Designing a minibinder against GSU0171

A methionine, greasy and flexible, sits among the arginines on a helical face of the bacterial UPF0178 protein GSU0171. This protein is our target, and the binder is an 85-residue minibinder.

Target sequence: MKIWIDADACPRAVKEILFRASTRLRVPLCLVANRSLAKHAGPLVESVVVADGFDVADDYIAEHAAPTDLVVTADVPLAARIVAKGGVALDPRGELYSEESIGERLAMRDLLSELRDTGMIQGGGPAPFSMSDRNRFASALDSLLHRMLRR

Starting binder: SEEFDRLLNEVYDRFFDVYDRGESLEYVREFLKEELRKLGLEELEEFREEVRELLAEATSIYNIRAFGFFLEVAEEVIEEKRRAQ

Predicted structure:
Amino acid sequence: MKIWIDADACPRAVKEILFRASTRLRVPLCLVANRSLAKHAGPLVESVVVADGFDVADDYIAEHAAPTDLVVTADVPLAARIVAKGGVALDPRGELYSEESIGERLAMRDLLSELRDTGMIQGGGPAPFSMSDRNRFASALDSLLHRMLRR
Amino acid sequence: SEEFDRLLNEVYDRFFDVYDRGESLEYVREFLKEELRKLGLEELEEFREEVRELLAEATSIYNIRAFGFFLEVAEEVIEEKRRAQ
Repeated sequence: MKIWIDADACPRAVKEILFRASTRLRVPLCLVANRSLAKHAGPLVESVVVADGFDVADDYIAEHAAPTDLVVTADVPLAARIVAKGGVALDPRGELYSEESIGERLAMRDLLSELRDTGMIQGGGPAPFSMSDRNRFASALDSLLHRMLRR
Repeated sequence: SEEFDRLLNEVYDRFFDVYDRGESLEYVREFLKEELRKLGLEELEEFREEVRELLAEATSIYNIRAFGFFLEVAEEVIEEKRRAQ
């Protein structure tokens, strides 16, 4: 069992939580990025450098992550690909993806995109990553890894 | 609250910078005490309650240790302020 992230897209706070979990639980962590990463947060942290381009990191993760692996991502299309093949995907704010929740999220993305295109809403970035978000993610990750490692 | 979130994120990062290296938490304790002394008693009690809620929801051993530490420091500063009144 291995954890996968797109290291360029993952919030720093989430990466640090993953580094600590990888070390404590002896779980390999694979960082996929389009450039070499200088940091090594633990003995089981691996770096994979992929070519530049749209979705190259996501494609790599979707192709190489096994159904027994965990993917941590905020990218709903990537999560959909992982769940569709029986894999496990976790949102950086601590929510486990399901086929049902993916459908709801994609529909909301489409609605918000249309509203922005028509000028009915203004573009806004996601809310800052709060301590409650950190707590929720760390708790969800710990519970999930404990279940996945019971074998 | 947003102001407590900023402080909590700062001290959380400092806590784990030291904790991960196995070093003394004394400078983190002093940093948090200094920041909490800037608050009035009512705000400090609100901060304590927010930390209690975070601790109650935590299942990660890392977060339990961090929030437990923050709660201890908050209780100390609350005691100091009550005795000064």

Every structure and binding effect described here is computed, not measured. Each step mutates the baseline, the best design so far, and is compared with it. Mutations are always in the binder.

Step 1. What happens with E to R at position 3 and F to M at position 16, both in helix 1?

Result: The variant ranks worse. It reverses a charge and removes a ring, but neither it nor the start has a reliable placement on the target, so contacts cannot say why.

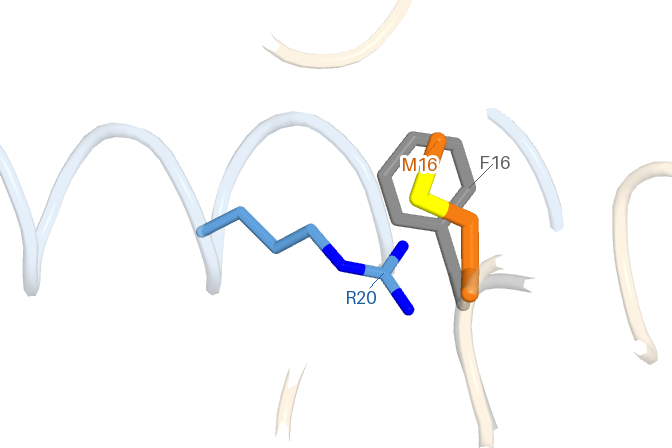
F to M at position 16 near target R20, with the old side chain gray, the new one orange and target residues blue. The close-ups each come from a single predicted structure, whose polar contacts are dashed; a bond that most other predictions lack is treated as absent in the text.

Step 2. What does F to M at position 16 do alone?

Result: Predicted affinity decreases. A flexible thioether is no improvement on the aromatic ring in this background, and there is still no dependable interface to interpret.

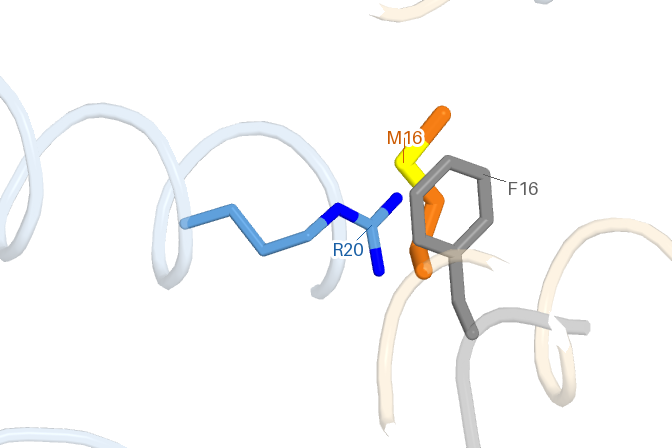
F to M at position 16, shown with target R20.

Step 3. How about D to S at position 5 and F to L at position 16, both in helix 1?

Result: This is a poorer predicted binder. One mutation removes a charge and the other keeps a hydrophobic side chain, but the docking remains too uncertain to explain the loss.

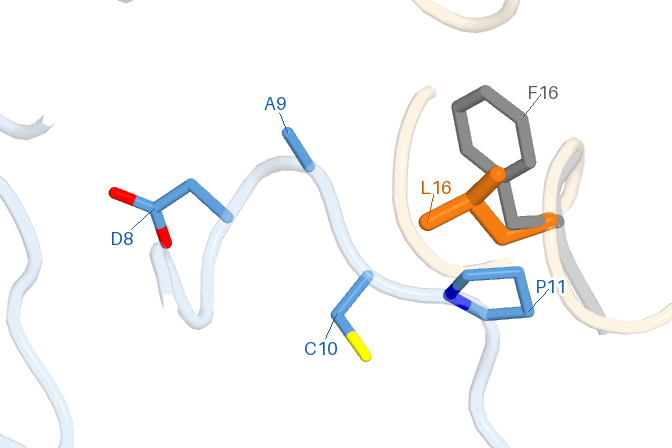
F to L at position 16 near target D8, A9, C10 and P11, with the old binder overlaid on the new pose.

Step 4. What comes of D to E at position 13, in helix 1, with L to M at position 54, in helix 3?

Result: The pair ranks worse. Both mutations are chemically conservative, and no trustworthy contacts emerge to account for the drop.

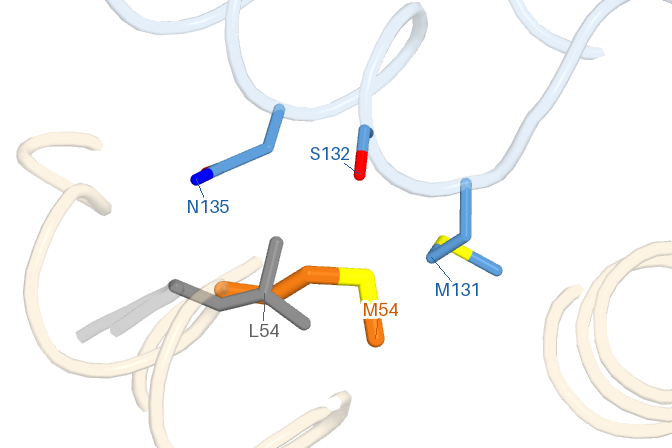
L to M at position 54, with target M131, S132 and N135.

Step 5. What about D to F at position 20, in helix 1, with F to Y at position 67, in helix 4?

Result: Predicted affinity decreases. An acid becomes a ring and an existing ring gains a hydroxyl, leaving the binder's placement unresolved.

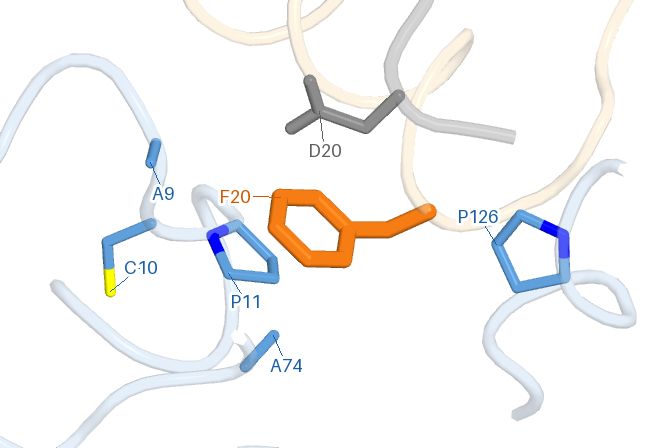
D to F at position 20 near target A9, C10, P11, A74 and P126, with the old binder overlaid on the new pose.

Step 6. How do D to E at position 5 and F to L at position 67 fare?

Result: They make a poorer predicted binder. A longer acid and a smaller hydrophobic group yield no credible docking to learn from. The start remains the baseline.

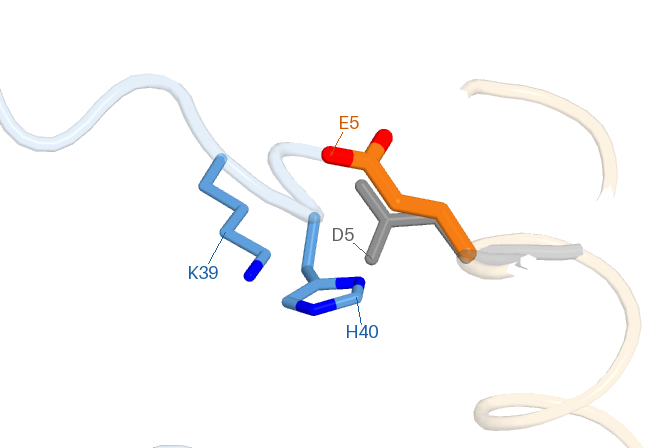
D to E at position 5 near target K39 and H40, with the old binder overlaid on the new pose.

Step 7. What happens with N to E at position 9, in helix 1, and S to F at position 60, in the loop before helix 4?

Result: Predicted affinity increases, and both mutations enter the baseline. The previously unplaced binder now has a well-defined position. Its E9 forms a salt bridge with target R134, while its F60 rests against target R20, A21, A138 and D142.

An acid complements arginine, and small alanines plausibly leave room for a ring to cover far more surface than serine could. Since the mutations arrive together, neither can claim the gain alone.

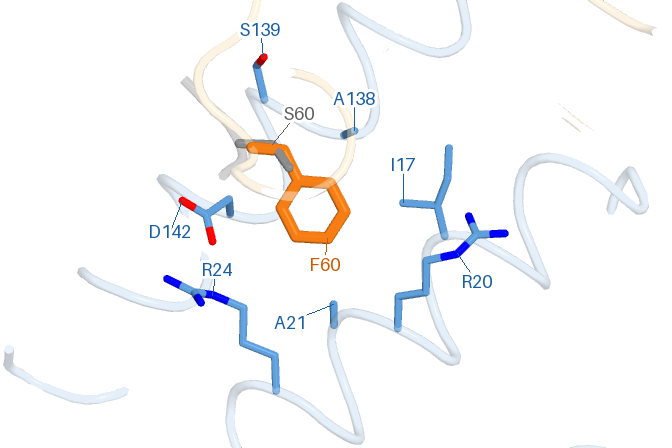
S to F at position 60, with target residues including R20, A21, A138 and D142.

Step 8. What does I to D at position 61, in helix 4, do?

Result: The variant ranks far worse. Binder I61 lies against target R24, and with aspartate the complex becomes uncertain. An acid beside arginine looks attractive, but arginine also has a hydrocarbon stem, and nonpolar packing may be what matters here.

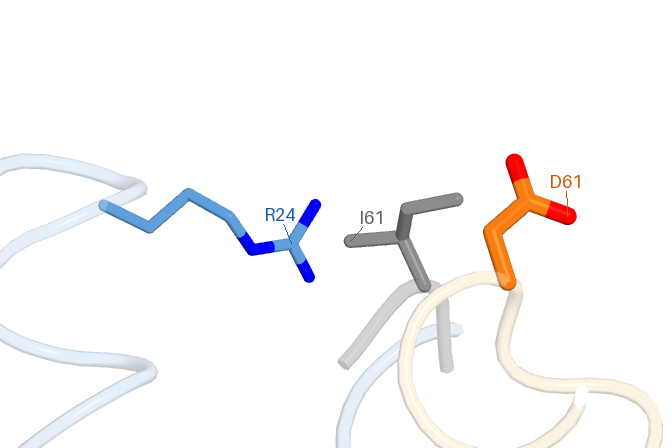
I to D at position 61, beside target R24.

Step 9. How about D to E at position 13 with F to Y at position 67?

Result: Predicted affinity decreases sharply. In the baseline, binder D13 forms salt bridges with target R12 and R134, near the like-charged target E16, and binder F67 touches target M131 and N135. The variant has no reliable placement. The longer acid, the added hydroxyl or both may disturb a close fit.

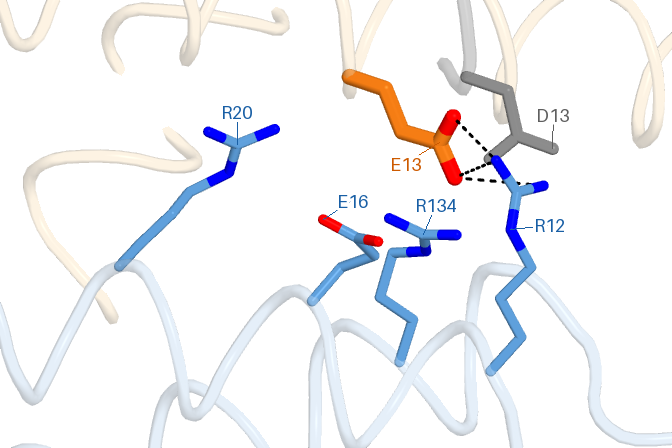
D to E at position 13, with target R12, E16, R20 and R134.

Step 10. What follows from F to S at position 67 alone?

Result: This is a far poorer predicted binder. The ring that meets target M131 and N135 is gone, as is any convincing docking. Small, polar serine probably cannot supply the hydrophobic cover that suits methionine.

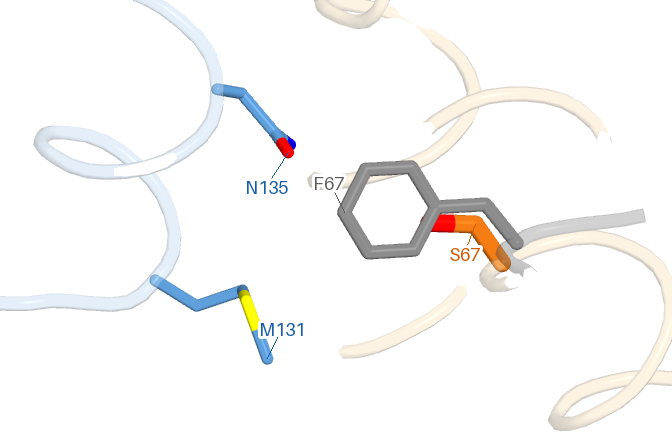
F to S at position 67, with target M131 and N135.

Step 11. What about F to D at position 16 and F to R at position 60?

Result: The design ranks far worse. Both binder rings lie against target R20 in the baseline, and their charged replacements leave the interface undefined. Arginine at 60 may be repelled by target R20 and ill suited to the nearby alanines, though the other mutation could also be responsible.

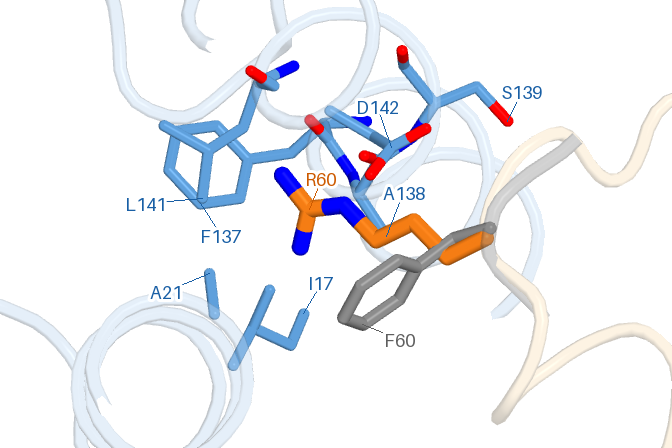
F to R at position 60, overlaid on the baseline pose near target residues including I17, A21, A138 and D142.

Step 12. How do Y to M at position 12, in helix 1, and F to A at position 60 fare?

Result: Predicted affinity decreases greatly. Binder Y12 covers target M131 and binder F60 sits over target A21 and A138, whereas the variant cannot be placed with confidence. No charge changes, so lost packing at either position is a likely cause.

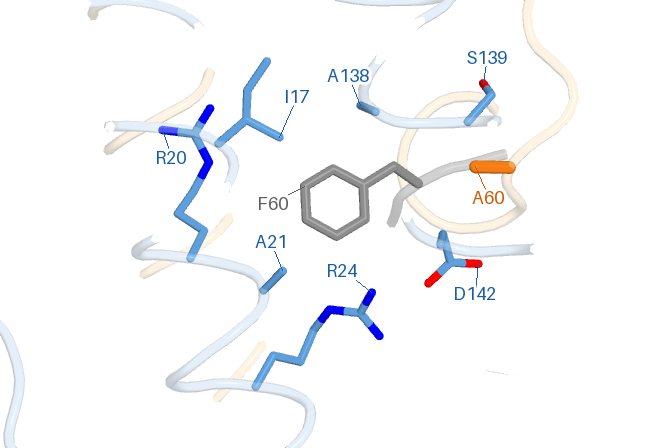
F to A at position 60, with target residues including R20, A21, A138 and D142.

Step 13. What does A to E at position 58, in the loop, do?

Result: It gives a much poorer predicted binder. Binder A58 only grazes target N135 and S139, yet glutamate unsettles the whole docking. A residue with little contact may still have no room for a large, charged replacement.

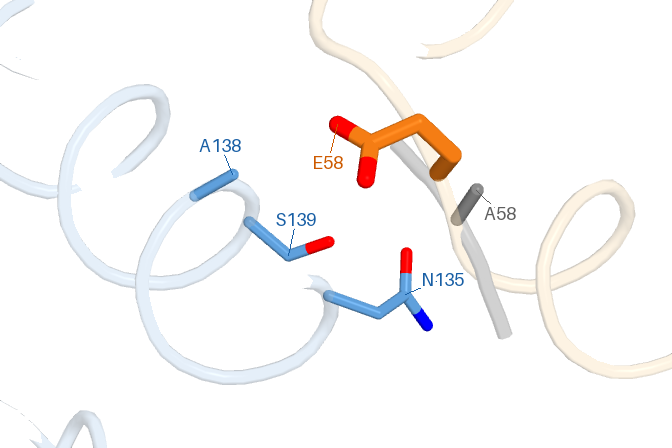
A to E at position 58, with target N135, A138 and S139.

Step 14. What happens with F to M at position 16 on the present baseline?

Result: The variant ranks better and becomes the baseline. Binder M16 lies against target R20 as the ring does, and binder F60 now also reaches target I17. The flexible chain may let the surfaces settle together. The same mutation ranks worse in step 2, which suggests that its benefit depends on an interface already being in place.

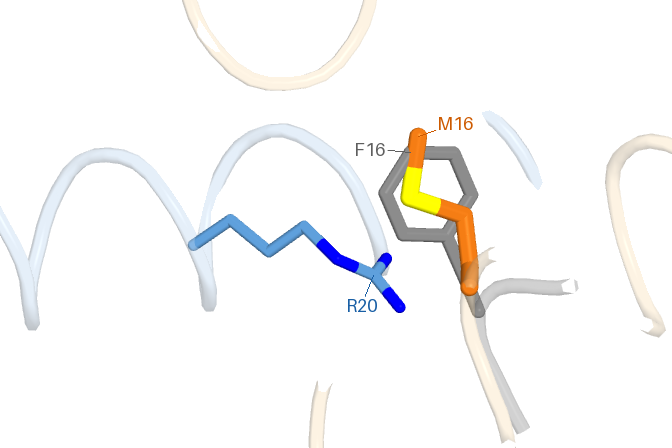
F to M at position 16, beside target R20.

Step 15. What comes of V to P at position 18, in helix 1, with A to S at position 56, in helix 3?

Result: Predicted affinity decreases, and the baseline stands. Neither position holds a steady target contact before or after, but helix 1 changes partners. Binder D13 and D20 lose their salt bridges to target R134 and R20 respectively, and binder M16 shifts from target R20 to E16. In exchange, binder D13 touches target R12, and the backbone of binder F15 hydrogen-bonds to target R20. The effect seems indirect, perhaps reflecting the lost charge pairs.

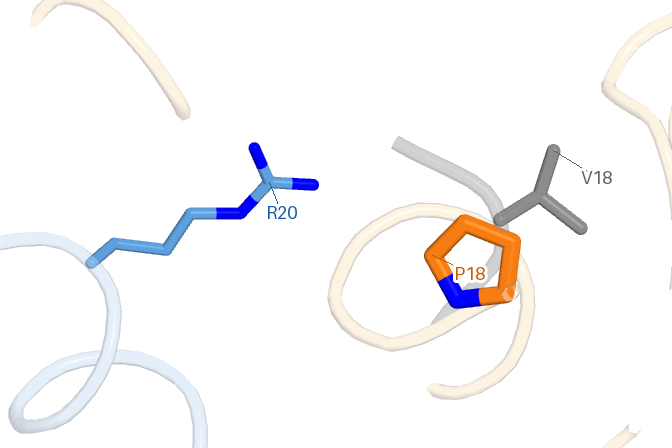
V to P at position 18 with target R20, the old binder overlaid on the new pose.

Step 16. How about L to M at position 54 with F to D at position 60?

Result: The pair ranks far worse. Binder L54 nestles against target M131, S132 and N135, with a backbone hydrogen bond to the last, while binder F60 spans target I17, R20, A21, A138 and D142. The variant lacks a dependable pose. Aspartate plausibly suits neither the nonpolar patch nor target D142, although its effect is not isolated.

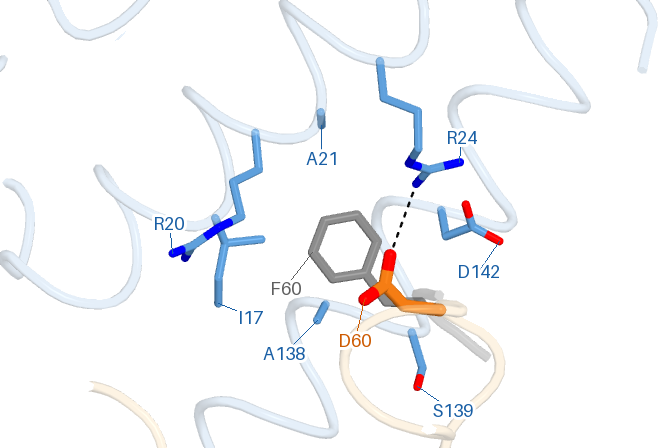
F to D at position 60, with target residues including I17, R20, A21, A138 and D142.

Step 17. What does T to M at position 59, in the loop, do?

Result: Predicted affinity decreases steeply. Binder T59 hydrogen-bonds to target S139 through both its backbone and its side chain, and with methionine the placement becomes doubtful. The longer side chain has no hydroxyl and may also crowd the loop away.

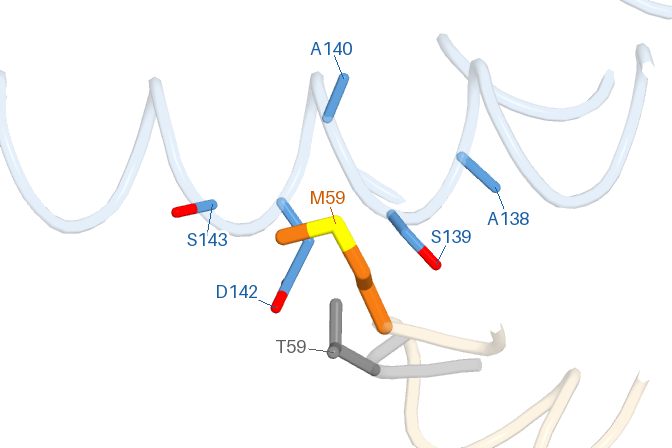
T to M at position 59, overlaid on the baseline pose near target residues including A138, S139 and D142.

Step 18. What follows from V to P at position 18 with Y to D at position 62, in helix 4?

Result: This is a better predicted binder, and both mutations join the baseline. Where binder Y62 leans on target R20 and R24, D62 forms salt bridges with them. Binder P18 has no steady target contact, while binder D5 now touches target S130 and hydrogen-bonds to the backbone of target M131.

Charge pairing is a plausible explanation, especially as the proline also appears in the poorer variant of step 15. Neither mutation is tested alone, however.

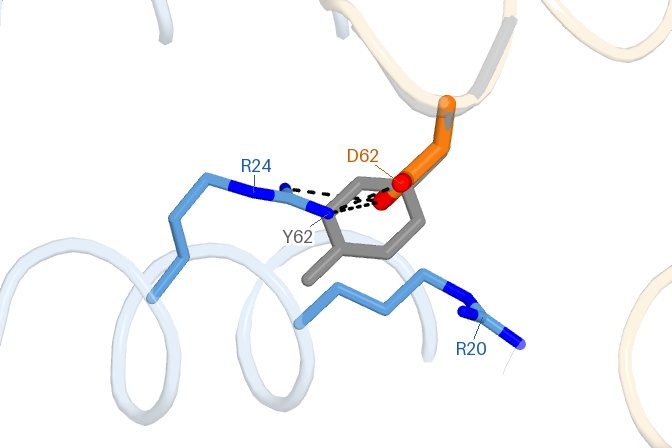
Y to D at position 62, with target R20 and R24.

Step 19. What happens with L to W at position 8 and D to H at position 13, both in helix 1?

Result: The variant ranks far worse and is set aside. In the baseline, binder L8 touches target M131, and binder D13 pairs with target R134 despite the nearby target E16. The variant has no settled docking. Tryptophan may be too bulky, or losing the salt bridge may outweigh any relief from repulsion.

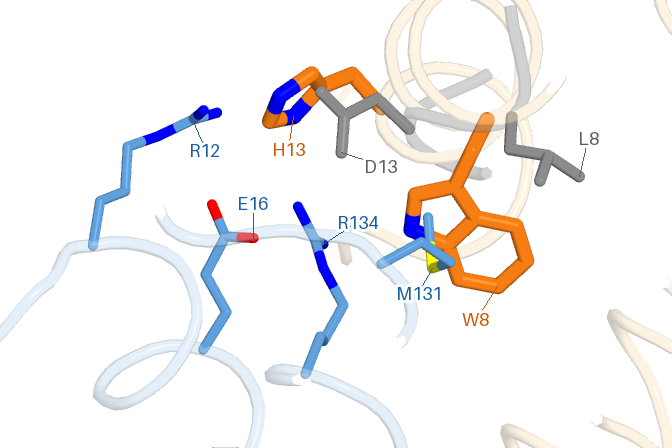
L to W at position 8 and D to H at position 13, overlaid on the baseline pose near target R12, E16, M131 and R134.

The best design is the one from step 18, carrying E9, M16, P18, F60 and D62. It ranks far better than the start and has a confidently predicted interface.

Final binder: SEEFDRLLEEVYDRFMDPYDRGESLEYVREFLKEELRKLGLEELEEFREEVRELLAEATFIDNIRAFGFFLEVAEEVIEEKRRAQ

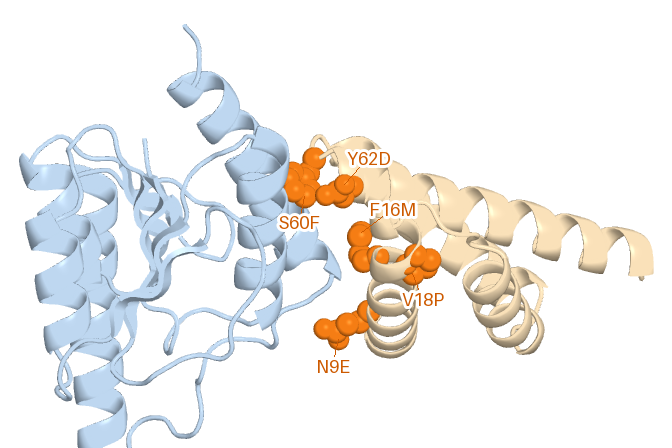
The final complex, with the target pale blue, the binder pale orange and side chains that differ from the start as orange spheres.

What, then, does this target want? The predictions favor hydrophobic packing bordered by acids. Binder F60 supplies a large ring for the patch around target I17, A21 and A138. Binder L8, Y12, L54 and F67 gather aliphatic and aromatic side chains around target M131. Target R20 and R24 take nonpolar contact from binder M16 and I61 respectively.

The favored acids reach the target's arginines: binder E9 and D13 pair with target R134, binder D20 with target R20, and binder D62 with target R20 and R24. Hydrogen bonds complete the fit, from the backbones of binder E57 and T59 to target S139, from binder N63 and the L54 backbone to target N135, and from binder D5 to the backbone of target M131.

The clearest things to avoid come from single mutations in the binder: glutamate for the small A58, methionine for T59, aspartate for I61 and serine for F67. Replacing binder F60 also looks costly, though that evidence comes only from paired mutations. Overall, the predictions favor adding negative charge where it can meet an arginine while leaving the hydrophobic anchors and the close-fitting loop intact.